Nanobody variants against the lichenan-specific phosphotransferase enzyme IIA component

The target is the lichenan-specific phosphotransferase enzyme IIA component from Bacillota.

Target sequence: MEEIIMNLIMHSGEARSYSMEAIQAAKENNIEEAKNLIEKADEELGHAHNAQTSLIQAEAGGDKAEFSLLLCHAQDHFMTTMTLKDVAIEIIDIYTRL

Starting nanobody, numbered sequentially along the chain: DVQLVESGGGLVQPGGSLRLSCVASGFTLPLYYMGWVRQAPGKGLEWVSEISGTDKTNYADSVKGRFAISRDNAKNTLYLQMNRLKPEDTAVYYCARGEHVTRTIGYAGQGTQVTVSS

All structures and outcomes described here are computed predictions rather than measurements.

The first round makes the replacement Pro30Glu in the binder, where the proline only grazes target Lys35. In the model, the change appears to enhance binding greatly. Glu30 forms a salt bridge with Lys35, although it also lies near the like charge of target Glu32, and binder Thr28 loses its hydrogen bond to target Thr96. The new ion pair probably outweighs both costs. Glu30 is carried forward.

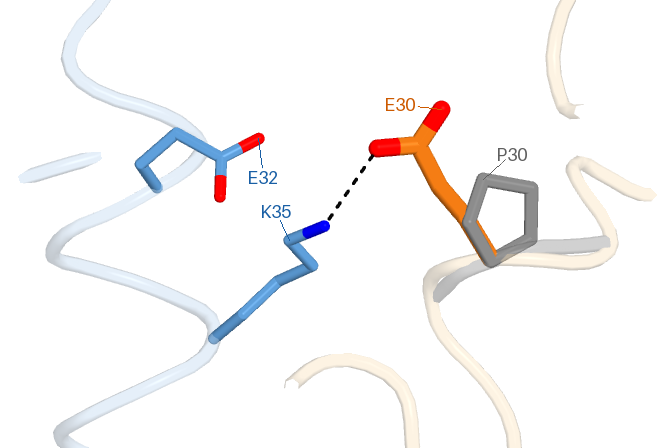
Pro30Glu beside target Glu32 and Lys35, with the old side chain in gray, the new one in orange and target residues in blue. Dashes in these pictures mark polar contacts in a single prediction; the text counts only contacts that most of the models share.

The next replacement is Thr102Ile, at a threonine in light contact with target His49 and Met82. Set against the best design so far, the variant is predicted to be the inferior binder. Ile102 brushes only His49. Elsewhere, binder Arg97 loses its salt bridge to target Glu90, and binder Glu99 leaves target Met82 while also escaping the like charge of target Asp42. The cost may therefore be indirect, arising from a shift in the loop. Thr102 stays.

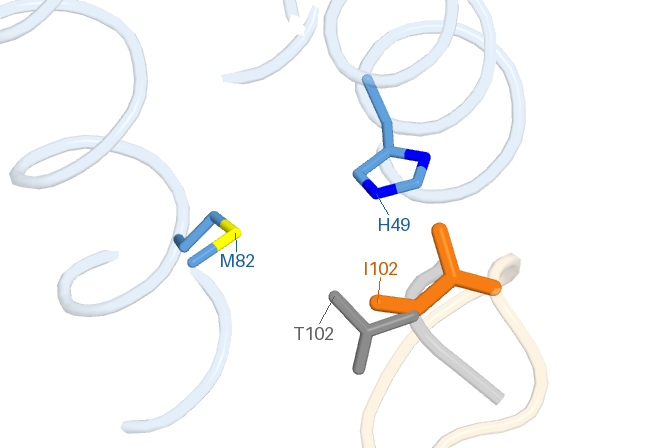
Thr102Ile with target His49 and Met82.

Thr28Arg alters a threonine that hydrogen-bonds to target Asp93 and Arg97 and also holds Asp93 through its backbone. All told, the variant is expected to bind far more weakly. Arg28 lies against target Thr96 and hydrogen-bonds to it, but the earlier bonds are gone. A short hydroxyl side chain seems to fit a spacing that the long arginine cannot match, and Thr28 is retained.

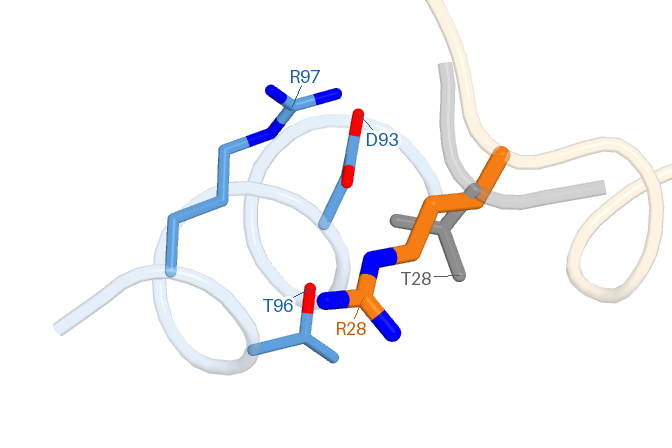
Thr28Arg with target Asp93, Thr96 and Arg97.

Glu30Tyr replaces the glutamate that pairs with target Lys35 and sits near target Glu32. Put simply, the binder is predicted to stick less tightly. The tyrosine rests against Lys35, while binder Thr54 gains a backbone hydrogen bond to target Glu39 and binder Lys56 stops packing against that residue. Contact with a neutral ring is apparently a poor exchange for the salt bridge, even with the like-charge pairing removed. Glu30 remains.

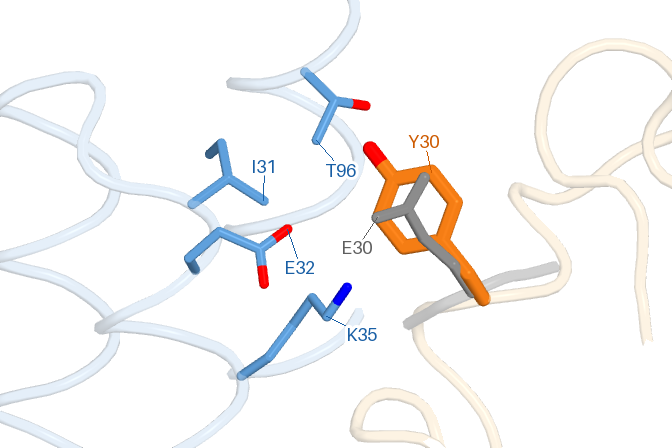
Glu30Tyr with target Ile31, Glu32, Lys35 and Thr96.

The following round combines Thr28Arg, Glu99Phe and Val101Tyr. Thr28 bonds to target Asp93 and Arg97. Glu99 pairs with target Lys85 and touches Met82, close to the target's acidic Asp42 and Asp86. Val101 nestles among target Asp42, Leu45, His49 and Met82. When its binding is computed, the variant falls far below the best design so far and is set aside. The model cannot place it reliably on the target, so no new contacts can be described. Thr28Arg is damaging by itself, which leaves the effects of the two aromatic replacements unknown.

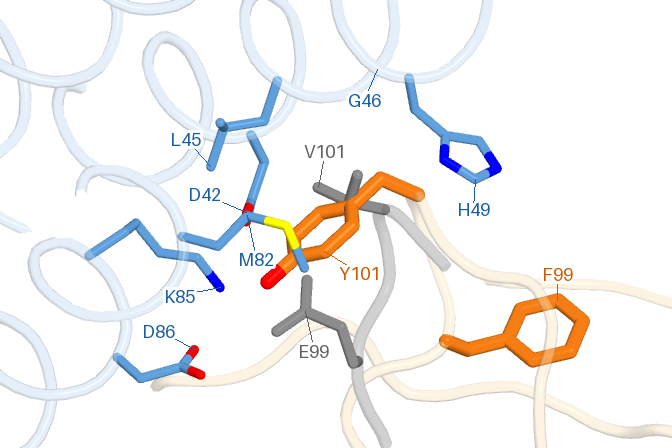
Val101Tyr and Glu99Phe with target Asp42, Leu45, His49, Met82, Lys85 and Asp86.

Thr28Tyr puts an aromatic ring in place of the threonine bonded to target Asp93 and Arg97. Here the replacement sharply lowers predicted binding. No dependable bound arrangement emerges. Together with the arginine result, this suggests that position 28 needs a compact hydrogen-bonding side chain, and that a hydroxyl at the far end of a ring is no substitute. Thr28 is kept.

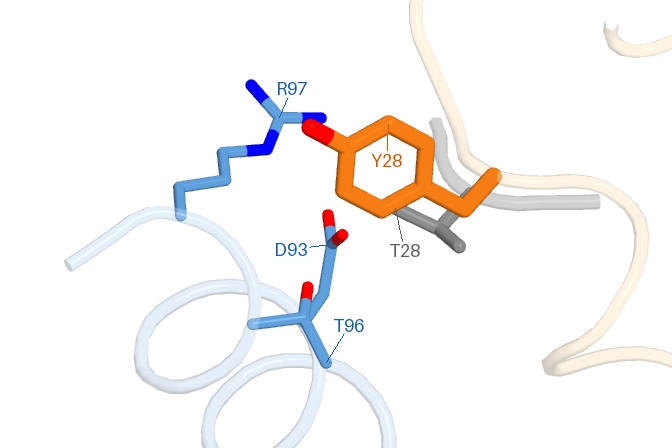
Thr28Tyr with target Asp93, Thr96 and Arg97.

Tyr32Ala trims a binder tyrosine that lies against target Ile89 and Glu90 and hydrogen-bonds to the latter. As modeled, the replacement appears to impair binding severely. The position of the variant on the target is uncertain, but removing both ring and hydroxyl plausibly takes away a main anchor of the interface. Tyr32 stays.

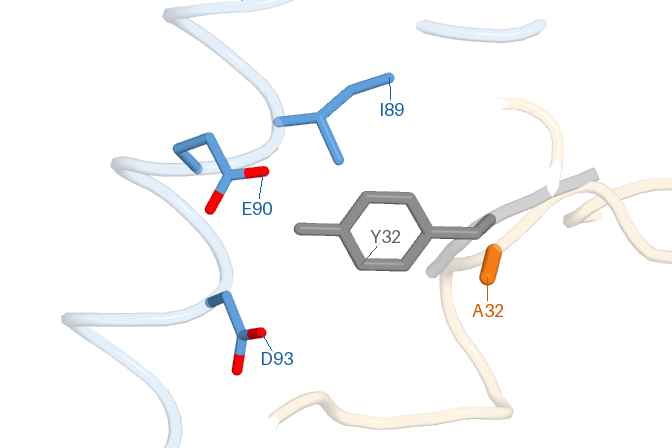
Tyr32Ala, with the variant laid onto the earlier design's pose, beside target Ile89, Glu90 and Asp93.

Glu30Asp shortens the side chain that pairs with target Lys35 near target Glu32. Compared with the best design so far, its computed binding is inferior. Asp30 keeps both the salt bridge and the like-charge neighbor. Binder Lys56 even gains a salt bridge to target Glu43, and binder Arg71 is no longer close to the positive Lys35. These contacts do not explain the loss, though glutamate's extra reach may allow better geometry. Glu30 is retained.

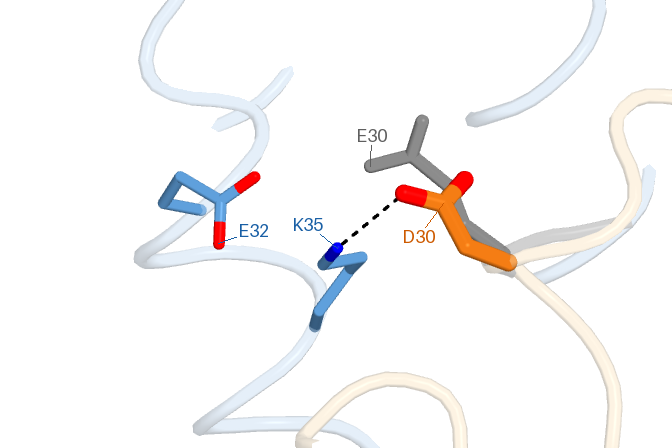
Glu30Asp with target Glu32 and Lys35.

Gly106Tyr adds a large side chain where the binder has no lasting contact with the target. Overall, the variant is predicted to bind more strongly. Tyr106 leans on target Asp86 and hydrogen-bonds to it, and binder Tyr32 gains packing against target Asp93. The likely benefit is a wider interface with no existing contact given up. Tyr106 joins Glu30 in the best design so far.

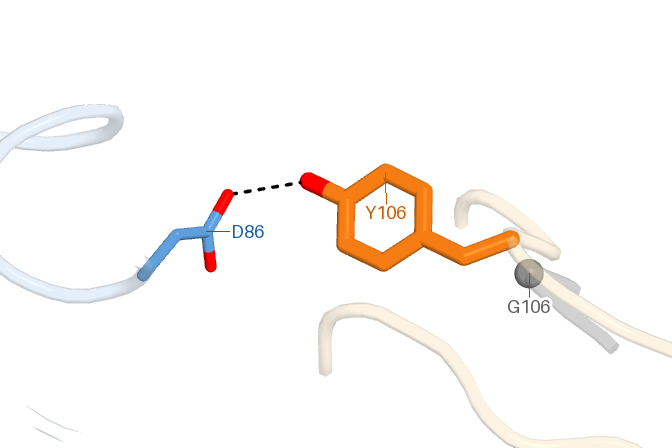
Gly106Tyr with target Asp86.

Tyr32Phe, Thr54Val and Tyr106Asn come in one round. Tyr32 covers target Ile89, Glu90 and Asp93 and hydrogen-bonds to both acids. Thr54 touches target Lys35 and Glu39 and bonds to the latter, while Tyr106 engages target Asp86. In short, the three make the modeled binder stick less tightly, and none is kept. Phe32 and Val54 preserve the packing, with Val54 also reaching target Asn36, but their hydrogen bonds vanish, and Asn106 makes no stable contact. Binder Lys56 and His100 lose packing against target Glu39 and Asp42, respectively, although binder Thr28 regains its bond to target Thr96. The loss of hydroxyl bonds to carboxylates is a reasonable explanation, but it cannot be assigned to any one position.

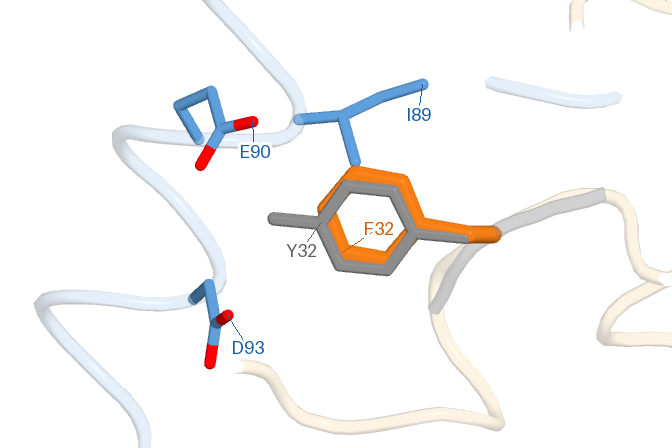
Tyr32Phe with target Ile89, Glu90 and Asp93.

Another round combines Ser52Thr, Gly53Ser and Thr57Ile. Of the old residues, only Gly53 consistently meets the target, through a backbone hydrogen bond to Lys35. Assessed for binding, the variant is predicted to hold more strongly than the best design so far. Ser53 packs against Lys35 in place of that bond, while Thr52 and Ile57 make no regular contact. Binder Glu30 now packs against Lys35 too, and binder His100 gains a hydrogen bond to target Asp42. A closer fit around the lysine may be responsible, though no single replacement can take the credit. All three are carried forward.

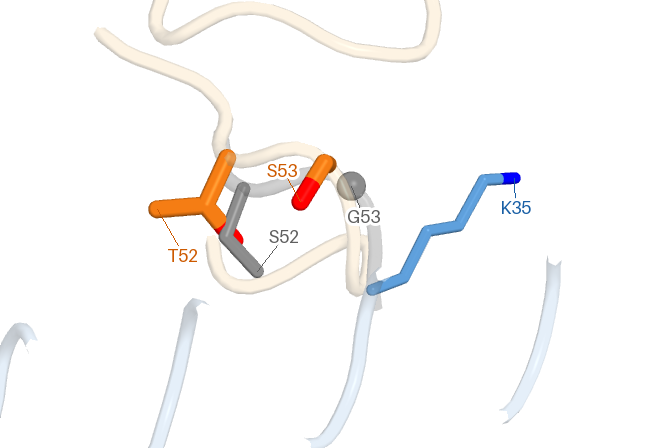
Gly53Ser and Ser52Thr with target Lys35.

Tyr32Arg places a positive charge where the binder's tyrosine lies over target Ile89, Glu90 and Asp93 and bonds to the two acids. Here the change lowers computed binding. Arg32 forms salt bridges with Glu90 and Asp93 but packs only against Ile89. Charge complementarity apparently does not make up for the broad contact of the ring, perhaps because exposed ion pairs must compete with water. Tyr32 remains.

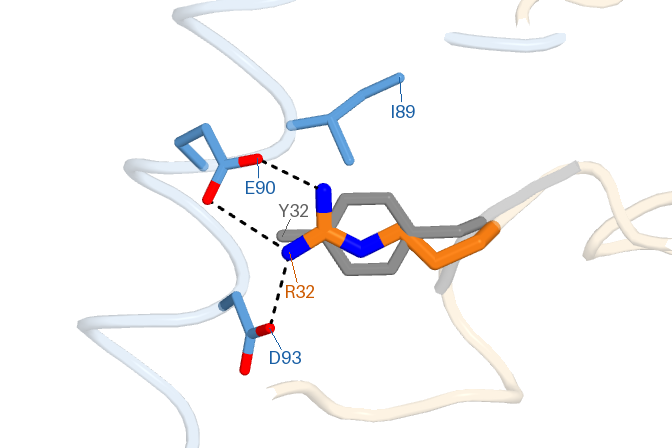
Tyr32Arg with target Ile89, Glu90 and Asp93.

Ser53Glu changes the serine that rests against target Lys35. When modeled, it appears to impair binding. Glu53 still touches the lysine but forms no salt bridge with it, and its carboxylate comes close to target Asp42. An unpaired negative charge beside an acidic surface is the probable cost. Ser53 stays.

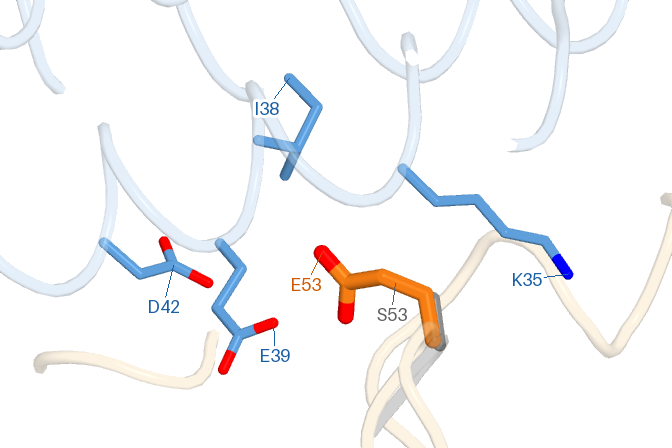
Ser53Glu with target Lys35, Ile38, Glu39 and Asp42.

Leu31Phe enlarges a binder leucine seated among target Lys35, Ile92 and Asp93. Against the best design so far, its predicted binding is inferior. Phe31 keeps those neighbors and adds target Ile31 and Thr96, so the contacts alone do not account for the result. The rigid ring may fit the space less comfortably even as it touches more of it. Leu31 is kept.

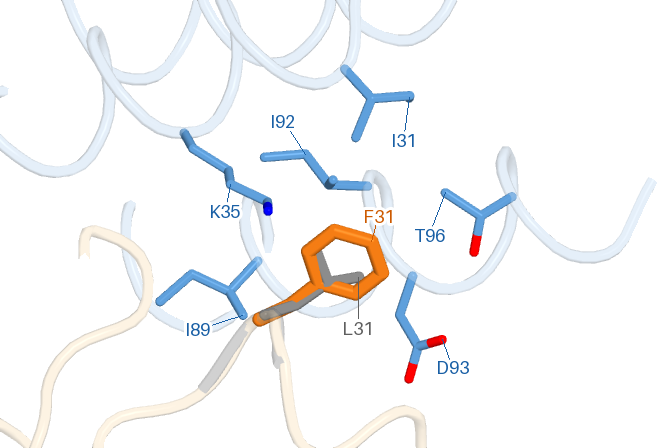
Leu31Phe with target Ile31, Lys35, Ile89, Ile92, Asp93 and Thr96.

Ser53Asp brings a shorter acid to the serine's place against target Lys35. All told, this variant is expected to bind more weakly. Asp53 likewise touches the lysine without forming a salt bridge, and no change in contacts explains the decline. Since both acids fare worse than serine, the position may penalize a charge that is partly shielded from water and finds no partner. Ser53 is retained.

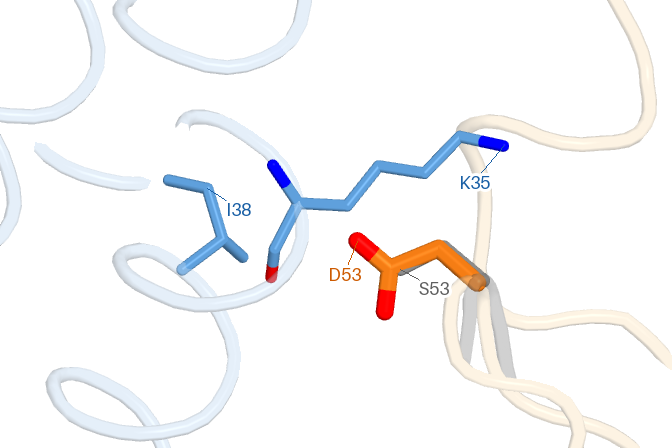
Ser53Asp with target Lys35 and Ile38.

Ser53Gly, His100Lys and Tyr106Lys are made together. Ser53 touches target Lys35, His100 hydrogen-bonds to target Asp42, and Tyr106 both packs against and bonds to target Asp86. Put simply, the binder is predicted to stick about as tightly as before. Gly53 recovers its backbone bond to Lys35, Lys100 lies against Asp42, and Lys106 forms a salt bridge with Asp86. Binder Thr28 gains a bond to target Thr96, while binder Glu30 loses packing against Lys35 and binder Arg71 approaches that like charge. Each altered position keeps its partner through different chemistry, which may explain the tie, though gains and losses could also cancel. The best design so far is unchanged.

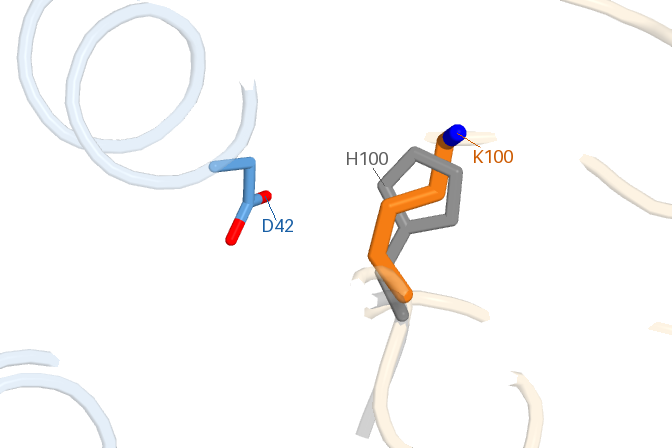
His100Lys with target Asp42.

Tyr32Val puts a small branched side chain in place of the ring that spans target Ile89, Glu90 and Asp93. In the computed comparison, the variant binds less strongly than the best design so far. Val32 only skims Ile89, the hydrogen bonds to the acids are lost, and binder Glu30 no longer packs against target Lys35. As with alanine, the side chain seems too short to do the tyrosine's work. Tyr32 stays.

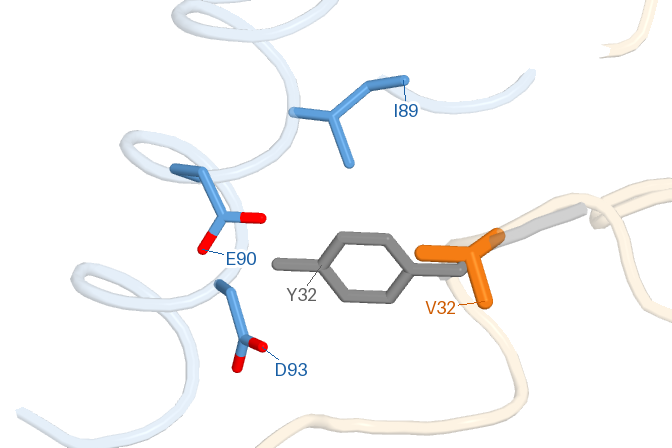
Tyr32Val with target Ile89, Glu90 and Asp93.

Leu29Ile exchanges one isomer for another at a binder position with no persistent target contact. Here predicted binding holds about steady. Ile29 does not engage the target either, so the conservative change probably goes unfelt at the interface. Leu29 is kept.

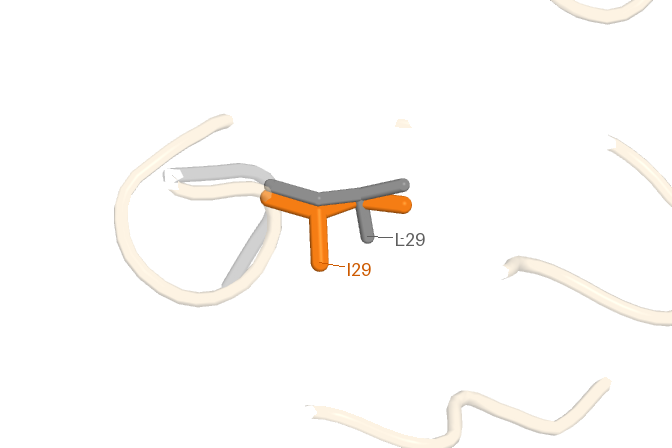
Leu29Ile, with no target residue near enough to be drawn.

The best design overall carries Pro30Glu, Ser52Thr, Gly53Ser, Thr57Ile and Gly106Tyr. It is predicted to bind far better than the starting nanobody, and its interface is modeled with confidence.

Final sequence: DVQLVESGGGLVQPGGSLRLSCVASGFTLELYYMGWVRQAPGKGLEWVSEITSTDKINYADSVKGRFAISRDNAKNTLYLQMNRLKPEDTAVYYCARGEHVTRTIYYAGQGTQVTVSS

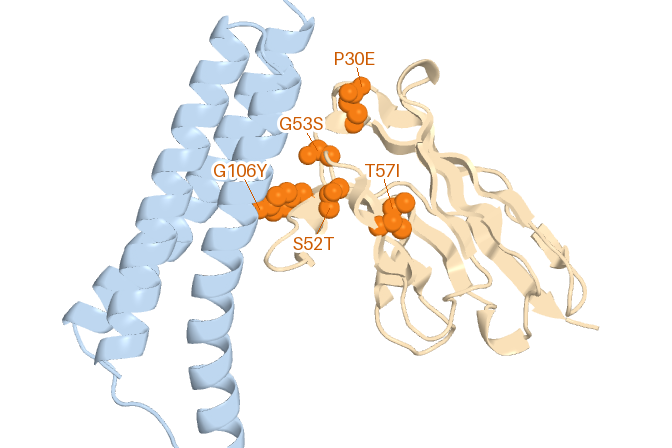
The whole final complex, with the target in pale blue, the binder in pale orange and the side chains that differ from the start as orange spheres.

The predictions favor a binder that meets this helical, largely acidic surface with well-placed hydroxyl groups and close packing. The clearest preferences are a compact threonine at binder position 28, bonded to target Asp93, and a tyrosine at 32, lying over target Ile89 and bonded to Glu90 and Asp93. A tyrosine at 106 extends the interface to target Asp86, and lysine may serve there too, although it appears only alongside other replacements. Around target Lys35, the favored binder residues are glutamate at 30 for the salt bridge, leucine at 31 for packing, and a small uncharged residue at 53.

Other contacts persist in the final model without having been tested singly. Binder Thr54 and Lys56 hold target Glu39, binder Arg97 and Glu99 pair with target Glu90 and Lys85, respectively, binder His100 bonds to target Asp42, and binder Val101 covers the patch around target Leu45 and Met82.

The predictions disfavor long or bulky side chains at binder position 28, small aliphatic residues or arginine at 32, proline, tyrosine or aspartate at 30, phenylalanine at 31, acids at 53 and isoleucine at 102. On this target, an added salt bridge or a larger contact seems to improve predicted binding only when the side chain also suits the reach and shape of its site.